Mutating an antibody Fv against thymidylate kinase

The target was thymidylate kinase from Actinomycetota: MAGRGFWIVFEGGDGVGKSTQIDALLAWLRAGGAGSAEVVTTREPGGTPLGVELRQAVMHGDHVAPRAEALLYAADRAHHIATLVRPALDRGAIVVQDRYLDSSIVYQGGARGLGDMVEQISLWATEGAVPDLTVVLDMEPRADRLERELDRVERETSEHAARMREGFLVLAARAPERYAVVDAARPVADVAADVRVAVAAAMAKAVAS

The starting Fv, with each chain numbered sequentially, was: VH: EVQLVESGGGLVQPGGSLRLSCAASGFSLDVYNIHWVRQAPGKGLEWVGLISISLSIAIYDPKFQDRATISADNSKNTAYLQMNSLRAEDTAVYYCARLSTSPGNYWGQGTLVTVSS VL: DIQMTQSPSSLSASVGDRVTITCRASRDISNRLNWYQQKPGKAPKVLIYYADKLQEGVPSRFSGSGSGTDYTLTISSLQPEDFATYYCLQLSSAPYTFGQGTKVEIK

Folding the sequences together gives this model.
Amino acid sequence: MAGRGFWIVFEGGDGVGKSTQIDALLAWLRAGGAGSAEVVTTREPGGTPLGVELRQAVMHGDHVAPRAEALLYAADRAHHIATLVRPALDRGAIVVQDRYLDSSIVYQGGARGLGDMVEQISLWATEGAVPDLTVVLDMEPRADRLERELDRVERETSEHAARMREGFLVLAARAPERYAVVDAARPVADVAADVRVAVAAAMAKAVAS
Amino acid sequence: EVQLVESGGGLVQPGGSLRLSCAASGFSLDVYNIHWVRQAPGKGLEWVGLISISLSIAIYDPKFQDRATISADNSKNTAYLQMNSLRAEDTAVYYCARLSTSPGNYWGQGTLVTVSS
Amino acid sequence: DIQMTQSPSSLSASVGDRVTITCRASRDISNRLNWYQQKPGKAPKVLIYYADKLQEGVPSRFSGSGSGTDYTLTISSLQPEDFATYYCLQLSSAPYTFGQGTKVEIK
């Protein structure tokens, strides 16, 4: 029963367990959660052979200017959407993807002085491709970092992590109908159960529309 | 020490405009978001909107979206709330705040805006 | 929009009493809820963030609990300085919304 595909993206800060939760969701989808639909897994950056080369170019040099970095990520994204994601969706597949535009907004936006151009360039590059559901894996602040004075490096690392977390939460809050924010500071099975409920609900809502 | 100081309140006539400032110290606005919250006399707290320089977005309660603008000037580490077409029900104390489900919730002292003939 | 229904709207209690204040969200907010205390003429201050995390410097008689749509602030032994208005705030969906407030009077 092929119909319109469904595009699920996972977002969140580093170390929140995205790959573990993606694997759990894929297992559930393939065991019947997707019905007869094809299940495709991918990632950004580096979801295509060209994307692998673009990712290496960005990570290879210390001197990639912020605008050039943003354009390289956007080029990776444009090719990935045109050659992998959109064709999969057009044939009715469920696409499960690790990171997309929100990662660029959070990691590259105002912190690198680029303003809203990161989002604008990507929307142009992908002809407005937007996930059906973005799952944000959220990890609450660690209490042990609040109970003692941190040195400068520890404080800066903690502030960076908090800023990244808040960024994903604000993006989710802006368009809550397209997001599911899941507390990832729990046992893997409990997090996976909540992800399944959110995905199932979002897919059911899309069919009813 | 984190500090937020609002200014620009006062008496405004109906149909007029306000432009409030929120001077931040002890942290950078290009790292942390600023929210605007208001409180009419004897009433509860009401969220107006936020500005995120790091995300390059502003988000508003829909009831203010057509007449409010939240902006920031990084060189002055200051956020602003502009509201037009003011009415008597816009009379309130206006606060700027850092609001988060992480540690680091801070509020300014507030600035009173009175909309009256 | 998520509506936050806070109850009671006011209460009177004696020093030493256990006080509970509740907020119910119209949709699941997944613990993205803070509790604030506001004394007359003052700005609010945070007591509890992320549903149940006690802000540093806040007395341990304050605690938060709940999940999903139902959240509770508890003051285990009310003190004279706890006379204030208390608000919950959801930070899950824009527009962010406060509860209507609970005025606690010491009597």
């Amino acid at each position: 029963m092929a119909g319109r595909g469904f595009w699920i993206v996972f977002e969140g800060g580093d170390g929140v367990g995205k790959s573990t939760q993606i694997d759990a969701l894929l297992a559930w989808l393939r065991a019947g959660g997707a019905g007869s639909a094809e299940v495709v897994t991918t990632r950004e950056p580096g979801g295509t052979p060209l994307g692998v080369e673009l990712r290496q170019a960005v990570m290879h040099g210390d001197h990639v200017a912020p605008r050039a970095e943003a354009l390289l990520y956007a080029a990776d994204r444009a090719h990935h959407i045109a050659t992998l994601v959109r064709p999969a969706l057009d044939r009715g597949a469920i696409v499960v993807q690790d990171r997309y535009l929100d990662s660029s907004i959070v990691y590259q936006g105002g912190a690198r002085g680029l303003g809203d151009m990161v989002e604008q360039i990507s929307l142009w590059a992908t002809e407005g491709a937007v996930p059906d559901l973005t799952v944000v894996l959220d990890m609450e602040p660690r209490a042990d970092r609040l109970e003692r004075e941190l040195d400068r490096v520890e404080r800066e690392t903690s502030e960076h992590a908090a800023r990244m977390r808040e960024g994903f939460l604000v993006l989710a809050a802006r368009a809550p109908e397209r997001y599911a924010v899941v507390d990832a500071a729990r046992p893997v099975a409990d997090v996976a159960a909540d992800v399944r409920v959110a995905v199932a609900a979002a897919m059911a809502k899309a069919v009813a529309s | 020490e984190v500090q937020l100081v609002e200014s620009g309140g006062g008496l405004v006539q109906p149909g007029g405009s306000l432009r409030l400032s929120c001077a931040a110290s002890g942290f950078s606005l290009d790292v942390y978001n600023i929210h605007w919250v208001r409180q009419a006399p004897g009433k509860g707290l009401e969220w107006v909107g936020l500005i995120s320089i790091s995300l390059s977005i502003a988000i508003y309660d829909p009831k203010f979206q057509d007449r409010a603008t939240i902006s920031a000037d990084n060189s002055k580490n200051t956020a602003y709330l502009q509201m037009n077409s003011l009415r008597a029900e816009d009379t309130a104390v206006y606060y700027c705040a850092r609001l988060s489900t992480s540690p680091g919730n801070y509020w300014g002292q507030g600035t009173l805006v009175t909309v009256s003939s | 929009d998520i509506q936050m229904t806070q109850s009671p709207s006011s209460l009177s209690a004696s020093v030493g009493d256990r006080v509970t204040i509740t907020c119910r969200a119209s949709r699941d907010i997944s613990n993205r809820l803070n509790w604030y205390q506001q004394k007359p003429g003052k700005a609010p201050k945070v007591l509890i963030y992320y549903a149940d995390k006690l802000q540093e410097g806040v007395p341990s008689r304050f605690s938060g609990s709940g999940s999903g749509t139902d959240y509770t602030l508890t003051i285990s032994s009310l003190q004279p300085e706890d006379f204030a208005t208390y608000y919950c705030l959801q930070l899950s969906s824009a527009p962010y919304t406060f509860g209507q407030g609970t005025k606690v009077e010491i009597k």

All the complexes here were computer models, and the binding outcomes were predicted from them rather than measured.

The first mutant was light p.Ala94Ile. In CDR-L3, Ala94 lay against target Ala173 and shared a backbone hydrogen bond with it. The prediction was a tighter binder than the starting design, so this became the running best. Ile94 kept both interactions and also reached target Arg174, while heavy Ser56 traded contact with target Asp116 for a hydrogen bond to the target Gly110 backbone. The larger hydrophobic side chain probably covered more of the helix carrying target Ala173.

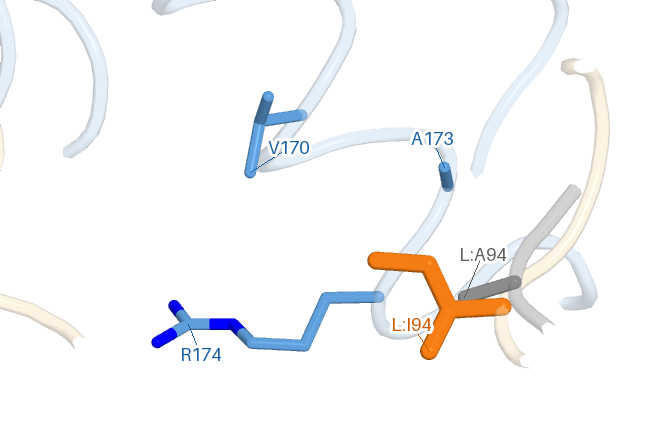
Light p.Ala94Ile beside target Val170, Ala173 and Arg174, with the old side chain gray, the new one orange and the target blue. Here and below, any dashes link polar atoms that lie close in one sampled model; the description keeps to bonds found in a majority of the models.

Next came light p.Lys53Arg in CDR-L2, where the lysine only grazed target Glu140. Carrying it, the binder was about unchanged in predicted binding, and Lys53 stayed. Arginine grazed the same residue, so keeping the positive charge with a different head group apparently added little here.

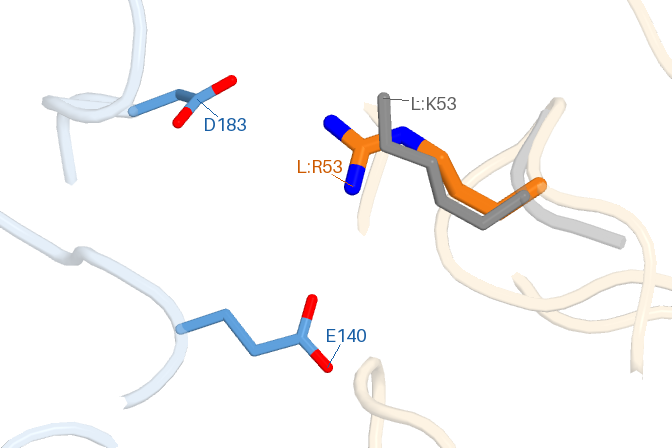
Light p.Lys53Arg with target Glu140 and Asp183.

Heavy p.Ser54Leu, p.Leu55Ala and p.Thr101Asp went in together. In CDR-H2, Ser54 touched target Arg163 and hydrogen-bonded backbone to backbone with target Gly110, while Leu55 nestled among target Ile105, Val106, Gly167, Val170 and Leu171. Thr101 in CDR-H3 skimmed target Arg165 and Leu169. Of the two designs, the running best was predicted to bind far better. Leu54 added contact with target Val106 and Asp101 formed a salt bridge with target Arg165, but Ala55 scarcely reached the hydrophobic patch. Lost packing may have contributed, though no single mutation could be blamed.

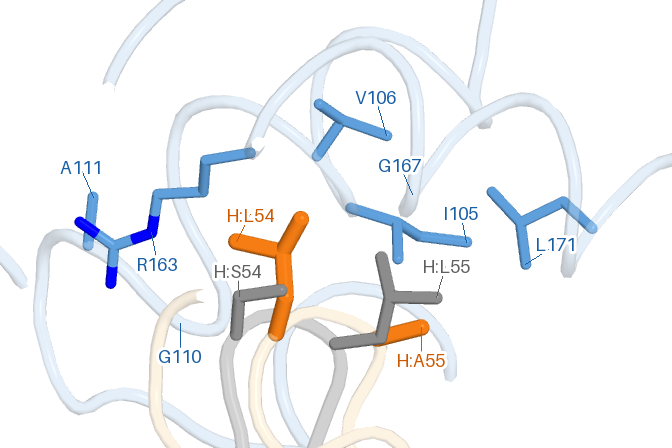
Heavy p.Ser54Leu and p.Leu55Ala near target Ile105, Val106, Gly110, Arg163 and Leu171.

Heavy p.Ser56Ala removed a CDR-H2 hydroxyl from a residue that hydrogen-bonded to the target Gly110 backbone and rested on target Gly115. This rendered the binder neither more nor less potent in the prediction, and it was not kept. Ala56 held on to Gly115 without the hydrogen bond, suggesting that the bond was worth little, as is common where water competes.

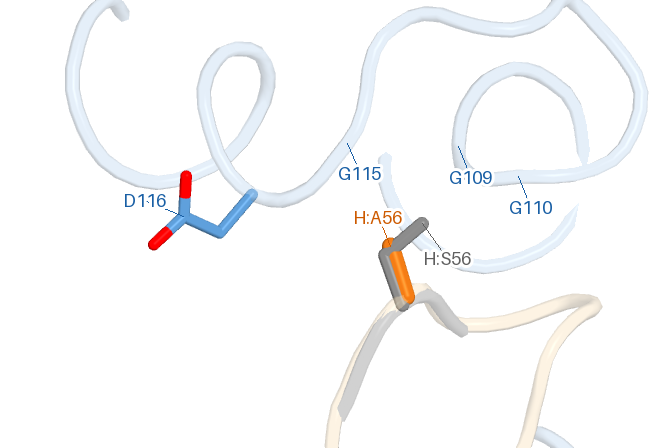
Heavy p.Ser56Ala with target Gly109, Gly110, Gly115 and Asp116.

Another mutant combined heavy p.Ile57Leu with light p.Lys53Phe and p.Ile94Leu. Heavy Ile57 in CDR-H2 brushed target Val170 and Arg174, light Lys53 brushed target Glu140, and light Ile94 sat on target Ala173 and Arg174. With these changes, predicted affinity held roughly steady and the running best stood. The pose shifted: heavy Leu57 settled onto Val170 and Arg174, light Phe53 met target Ala143, Asp144 and Arg145, and light Leu94 lay on target Leu169, Val170 and Ala173. Backbone hydrogen bonds from light 94 and heavy 54 disappeared, so gains and losses may have cancelled.

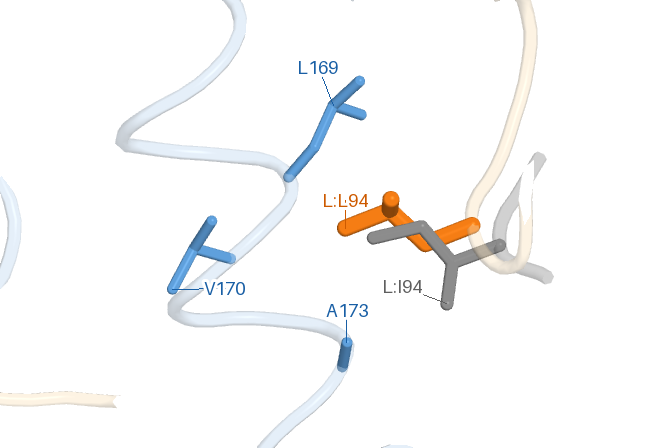
Light p.Ile94Leu with target Leu169, Val170 and Ala173, the old binder laid onto the new pose.

Light p.Ile94Arg put a positive charge where isoleucine contacted target Ala173 and Arg174. This mutant came out as likely much looser than the running best and was dropped. It had no reliable modelled arrangement, so there were no new contacts to read. A long, charged side chain plausibly fitted poorly on a largely nonpolar spot beside another arginine.

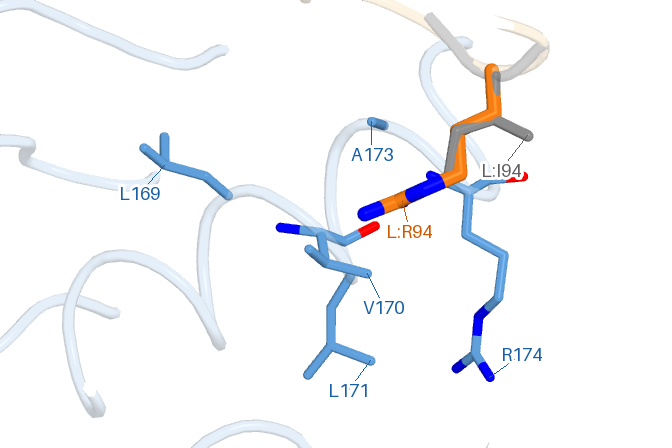
Light p.Ile94Arg laid onto the earlier pose, with target Leu169, Val170, Leu171, Ala173 and Arg174.

Heavy p.Tyr32Asp and p.Ile57Val were then combined with light p.Ile94Ser. Heavy Tyr32 in CDR-H1 leaned on target Ala162, heavy Ile57 lightly met target Val170 and Arg174, and light Ile94 still covered target Ala173 and Arg174. Carrying all three, the binder was severely impaired in predicted binding, and none was retained. Heavy Val57 made firmer contact, but heavy Asp32 found no stable partner, and light Ser94 lost both Arg174 and the backbone hydrogen bond. Replacing two large contact residues with small polar ones was a likely cost, although their shares could not be separated.

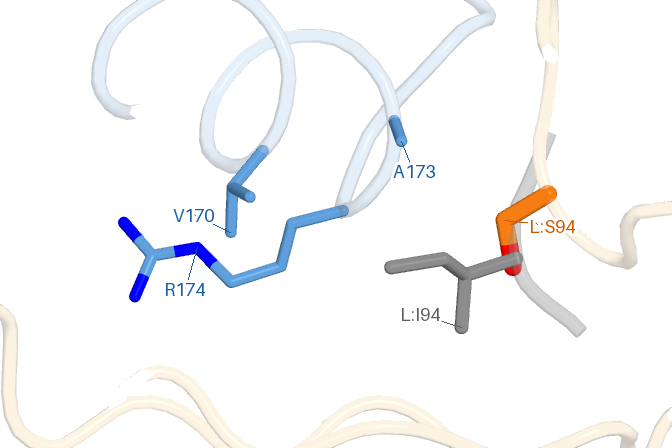
Light p.Ile94Ser with target Val170, Ala173 and Arg174.

Heavy p.Ile59Val shortened a CDR-H2 side chain lying against target Arg174. Between this mutant and the running best, the prediction favored neither, so Ile59 remained. Valine kept the contact, which suggested that the extra carbon was dispensable.

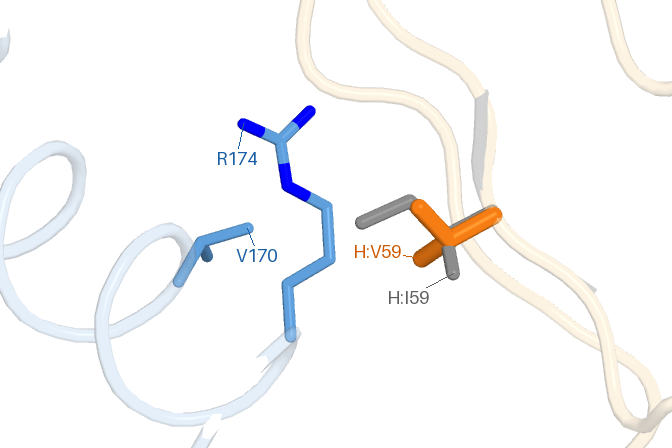
Heavy p.Ile59Val with target Val170 and Arg174.

Heavy p.Ser100Thr altered a CDR-H3 residue hydrogen-bonded to target Glu166. It left the binder about as potent as before in the model and was not adopted. Threonine made the same bond, with its added methyl apparently neither helping nor interfering.

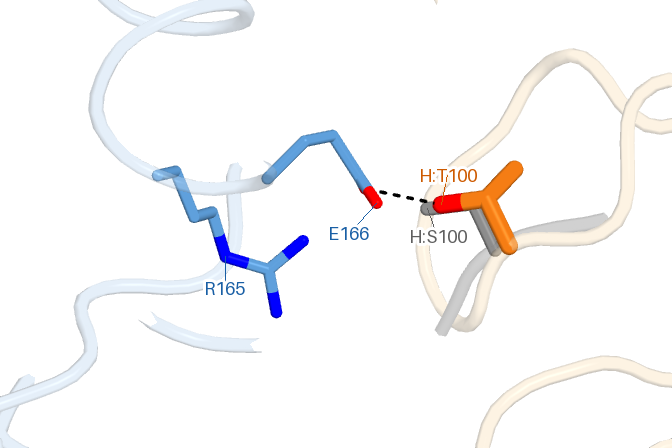
Heavy p.Ser100Thr with target Arg165 and Glu166.

The next mutant carried heavy p.Ser56His and p.Ile57Tyr plus light p.Ser30Ile. Heavy Ser56 engaged target Gly110 and Gly115, heavy Ile57 was at the fringe of target Val170 and Arg174, and light Ser30 in CDR-L1 had no lasting contact. Through these mutations, predicted affinity fell sharply, and the set was discarded. Heavy His56 lay on target Gly113 and Gly115, heavy Tyr57 hydrogen-bonded to Arg174, and light Ile30 reached target Val181. However, the Gly110 bond went, and heavy Leu55 lost target Ile105. Two neighboring rings may have crowded CDR-H2, since losing that bond alone had been tolerated.

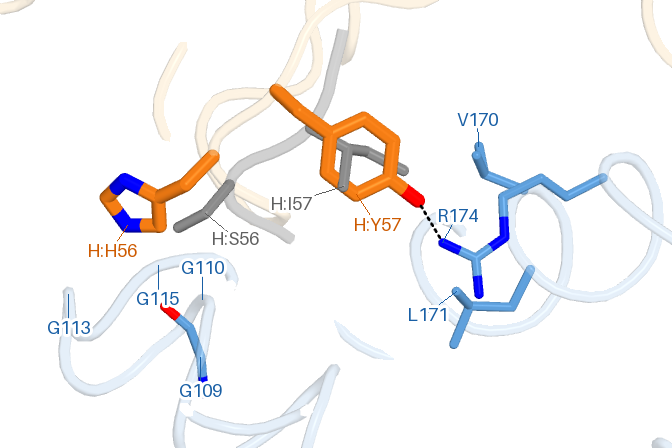
Heavy p.Ser56His and p.Ile57Tyr near target Gly110, Gly113, Gly115, Val170 and Arg174.

Light p.Lys53Arg returned alongside light p.Gln55Ala and heavy p.Gly104Asn. Lys53 was still just within reach of target Glu140, while light Gln55 in CDR-L2 and heavy Gly104 in CDR-H3 had no consistent target contact. The combination was likely tighter than the running best, according to the prediction, and replaced it. Light Arg53 now formed salt bridges with target Glu140 and Asp183, and hydrogen bonding to target Arg165 passed from heavy Ser102 to the heavy Thr101 backbone. Neither light Ala55 nor heavy Asn104 engaged the target. Because arginine alone had made little difference, they may have helped indirectly by adjusting the loops.

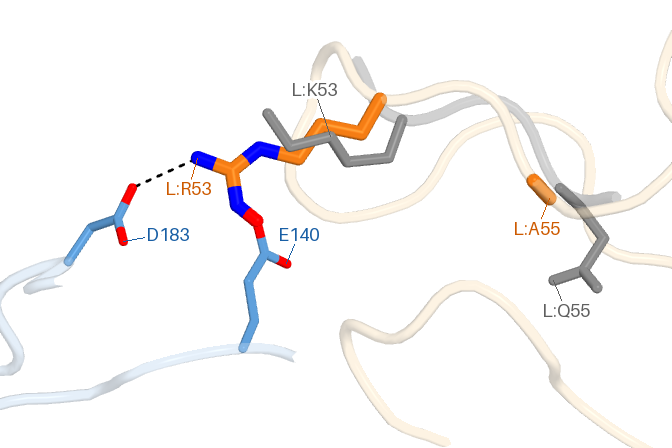
Light p.Lys53Arg and p.Gln55Ala with target Glu140 and Asp183.

Heavy p.Val31Asp and p.Leu55Phe were tried with light p.Asn31Ser. Heavy Val31 in CDR-H1 contacted target Glu159, Ala162 and Arg163, heavy Leu55 filled its hydrophobic patch, and light Asn31 in CDR-L1 had no steady partner. Carrying these, the binder was predicted to be greatly impaired, so the running best stayed. Heavy Asp31 gained a salt bridge with Arg163 but sat near the likewise negative Glu159. Heavy Phe55 touched target Val106, Gly110, Arg163 and Gly167, leaving Ile105, Val170 and Leu171 behind, and light Ser31 remained unengaged. Charge repulsion and an ill-fitting ring were both plausible causes.

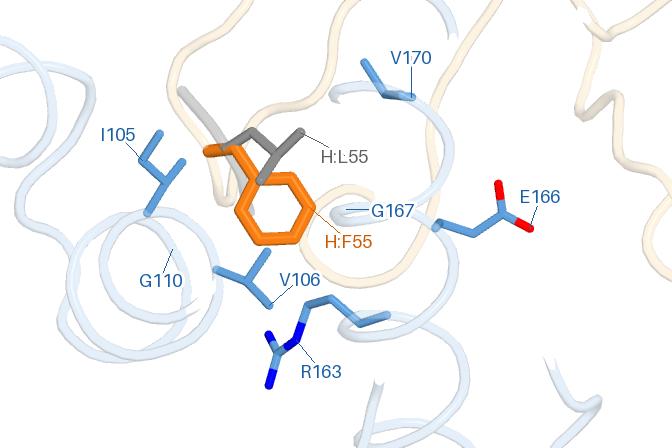
Heavy p.Leu55Phe with target Ile105, Val106, Gly110, Arg163, Gly167 and Val170.

Heavy p.Val31Ala and p.Leu55Ala came with light p.Ser92Phe. Heavy Val31 and Leu55 had the contacts just described, and light Ser92 in CDR-L3 made glancing contact with target Ala173 and Pro176. Of the two designs, the better predicted binder was the mutant, which became the running best. Light Phe92 rested on Pro176, a good partner for an aromatic ring. Heavy Ala31 gained a backbone hydrogen bond with target Arg163, heavy Ser28 bonded to target Glu159, and heavy Val2 reached target Glu147. Heavy Ala55 retained only target Leu171, and the CDR-H2 bonds to target Gly110 vanished. Smaller side chains may have let CDR-H1 settle closer. Ala55 had also appeared in a much poorer mutant, so its own effect remained unresolved.

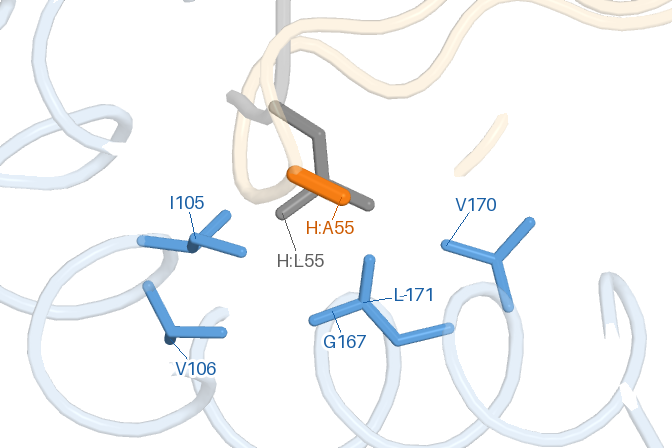
Heavy p.Leu55Ala with target Ile105, Val106, Gly167, Val170 and Leu171.

Light p.Ile94Asp placed a negative charge where isoleucine touched and backbone-bonded to target Ala173. It rendered the binder far less potent in the prediction and was rejected. As with arginine, no trustworthy pose emerged. Since both charges fared badly, the likelier explanation was a preference for nonpolar packing, even with target Arg174 nearby.

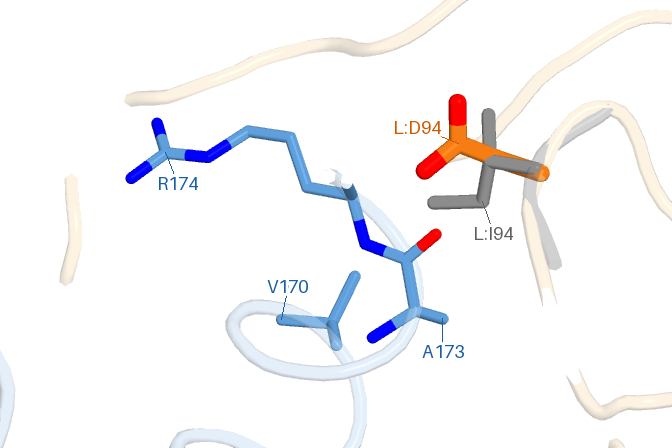
Light p.Ile94Asp laid onto the earlier pose, with target Val170, Ala173 and Arg174.

The overall best carried heavy p.Val31Ala, p.Leu55Ala and p.Gly104Asn with light p.Lys53Arg, p.Gln55Ala, p.Ser92Phe and p.Ile94Leu's parent substitution, p.Ala94Ile. It had a confidently modelled interface and was predicted to bind far better than the start: VH: EVQLVESGGGLVQPGGSLRLSCAASGFSLDAYNIHWVRQAPGKGLEWVGLISISASIAIYDPKFQDRATISADNSKNTAYLQMNSLRAEDTAVYYCARLSTSPNNYWGQGTLVTVSS VL: DIQMTQSPSSLSASVGDRVTITCRASRDISNRLNWYQQKPGKAPKVLIYYADRLAEGVPSRFSGSGSGTDYTLTISSLQPEDFATYYCLQLFSIPYTFGQGTKVEIK

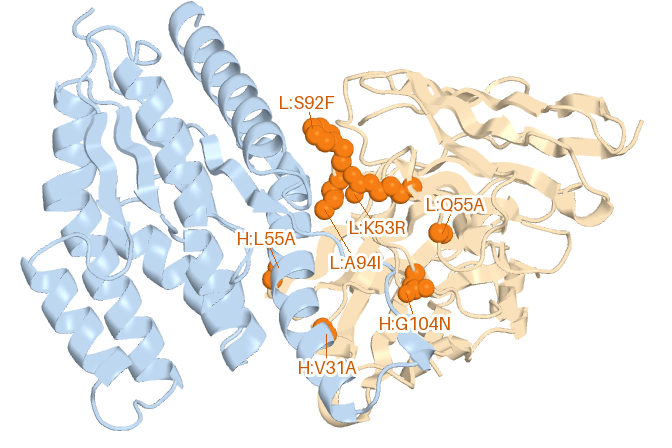
The final complex, with the target pale blue, the binder pale orange and side chains differing from the start as orange spheres.

Overall, the predictions most clearly favored a branched hydrophobic residue at light 94, against target Ala173. They also favored, though only within combinations, an aromatic at light 92 on target Pro176, arginine at light 53 facing target Glu140 and Asp183, and alanine at heavy 31 beside target Glu159 and Arg163. The modelled interface further rested on heavy Asn33, Ser100 and Thr101 hydrogen-bonding around target Arg165 and Glu166, and on salt bridges from heavy Asp30, heavy Arg98 and light Arg32 to target Arg163, Glu147 and Asp138, respectively. Conservative swaps at heavy 56, 59 and 100 were tolerated. The predictions argued against either charge at light 94 and, less directly, against aspartate at heavy 31 or 32 and bulky rings at heavy 55 to 57.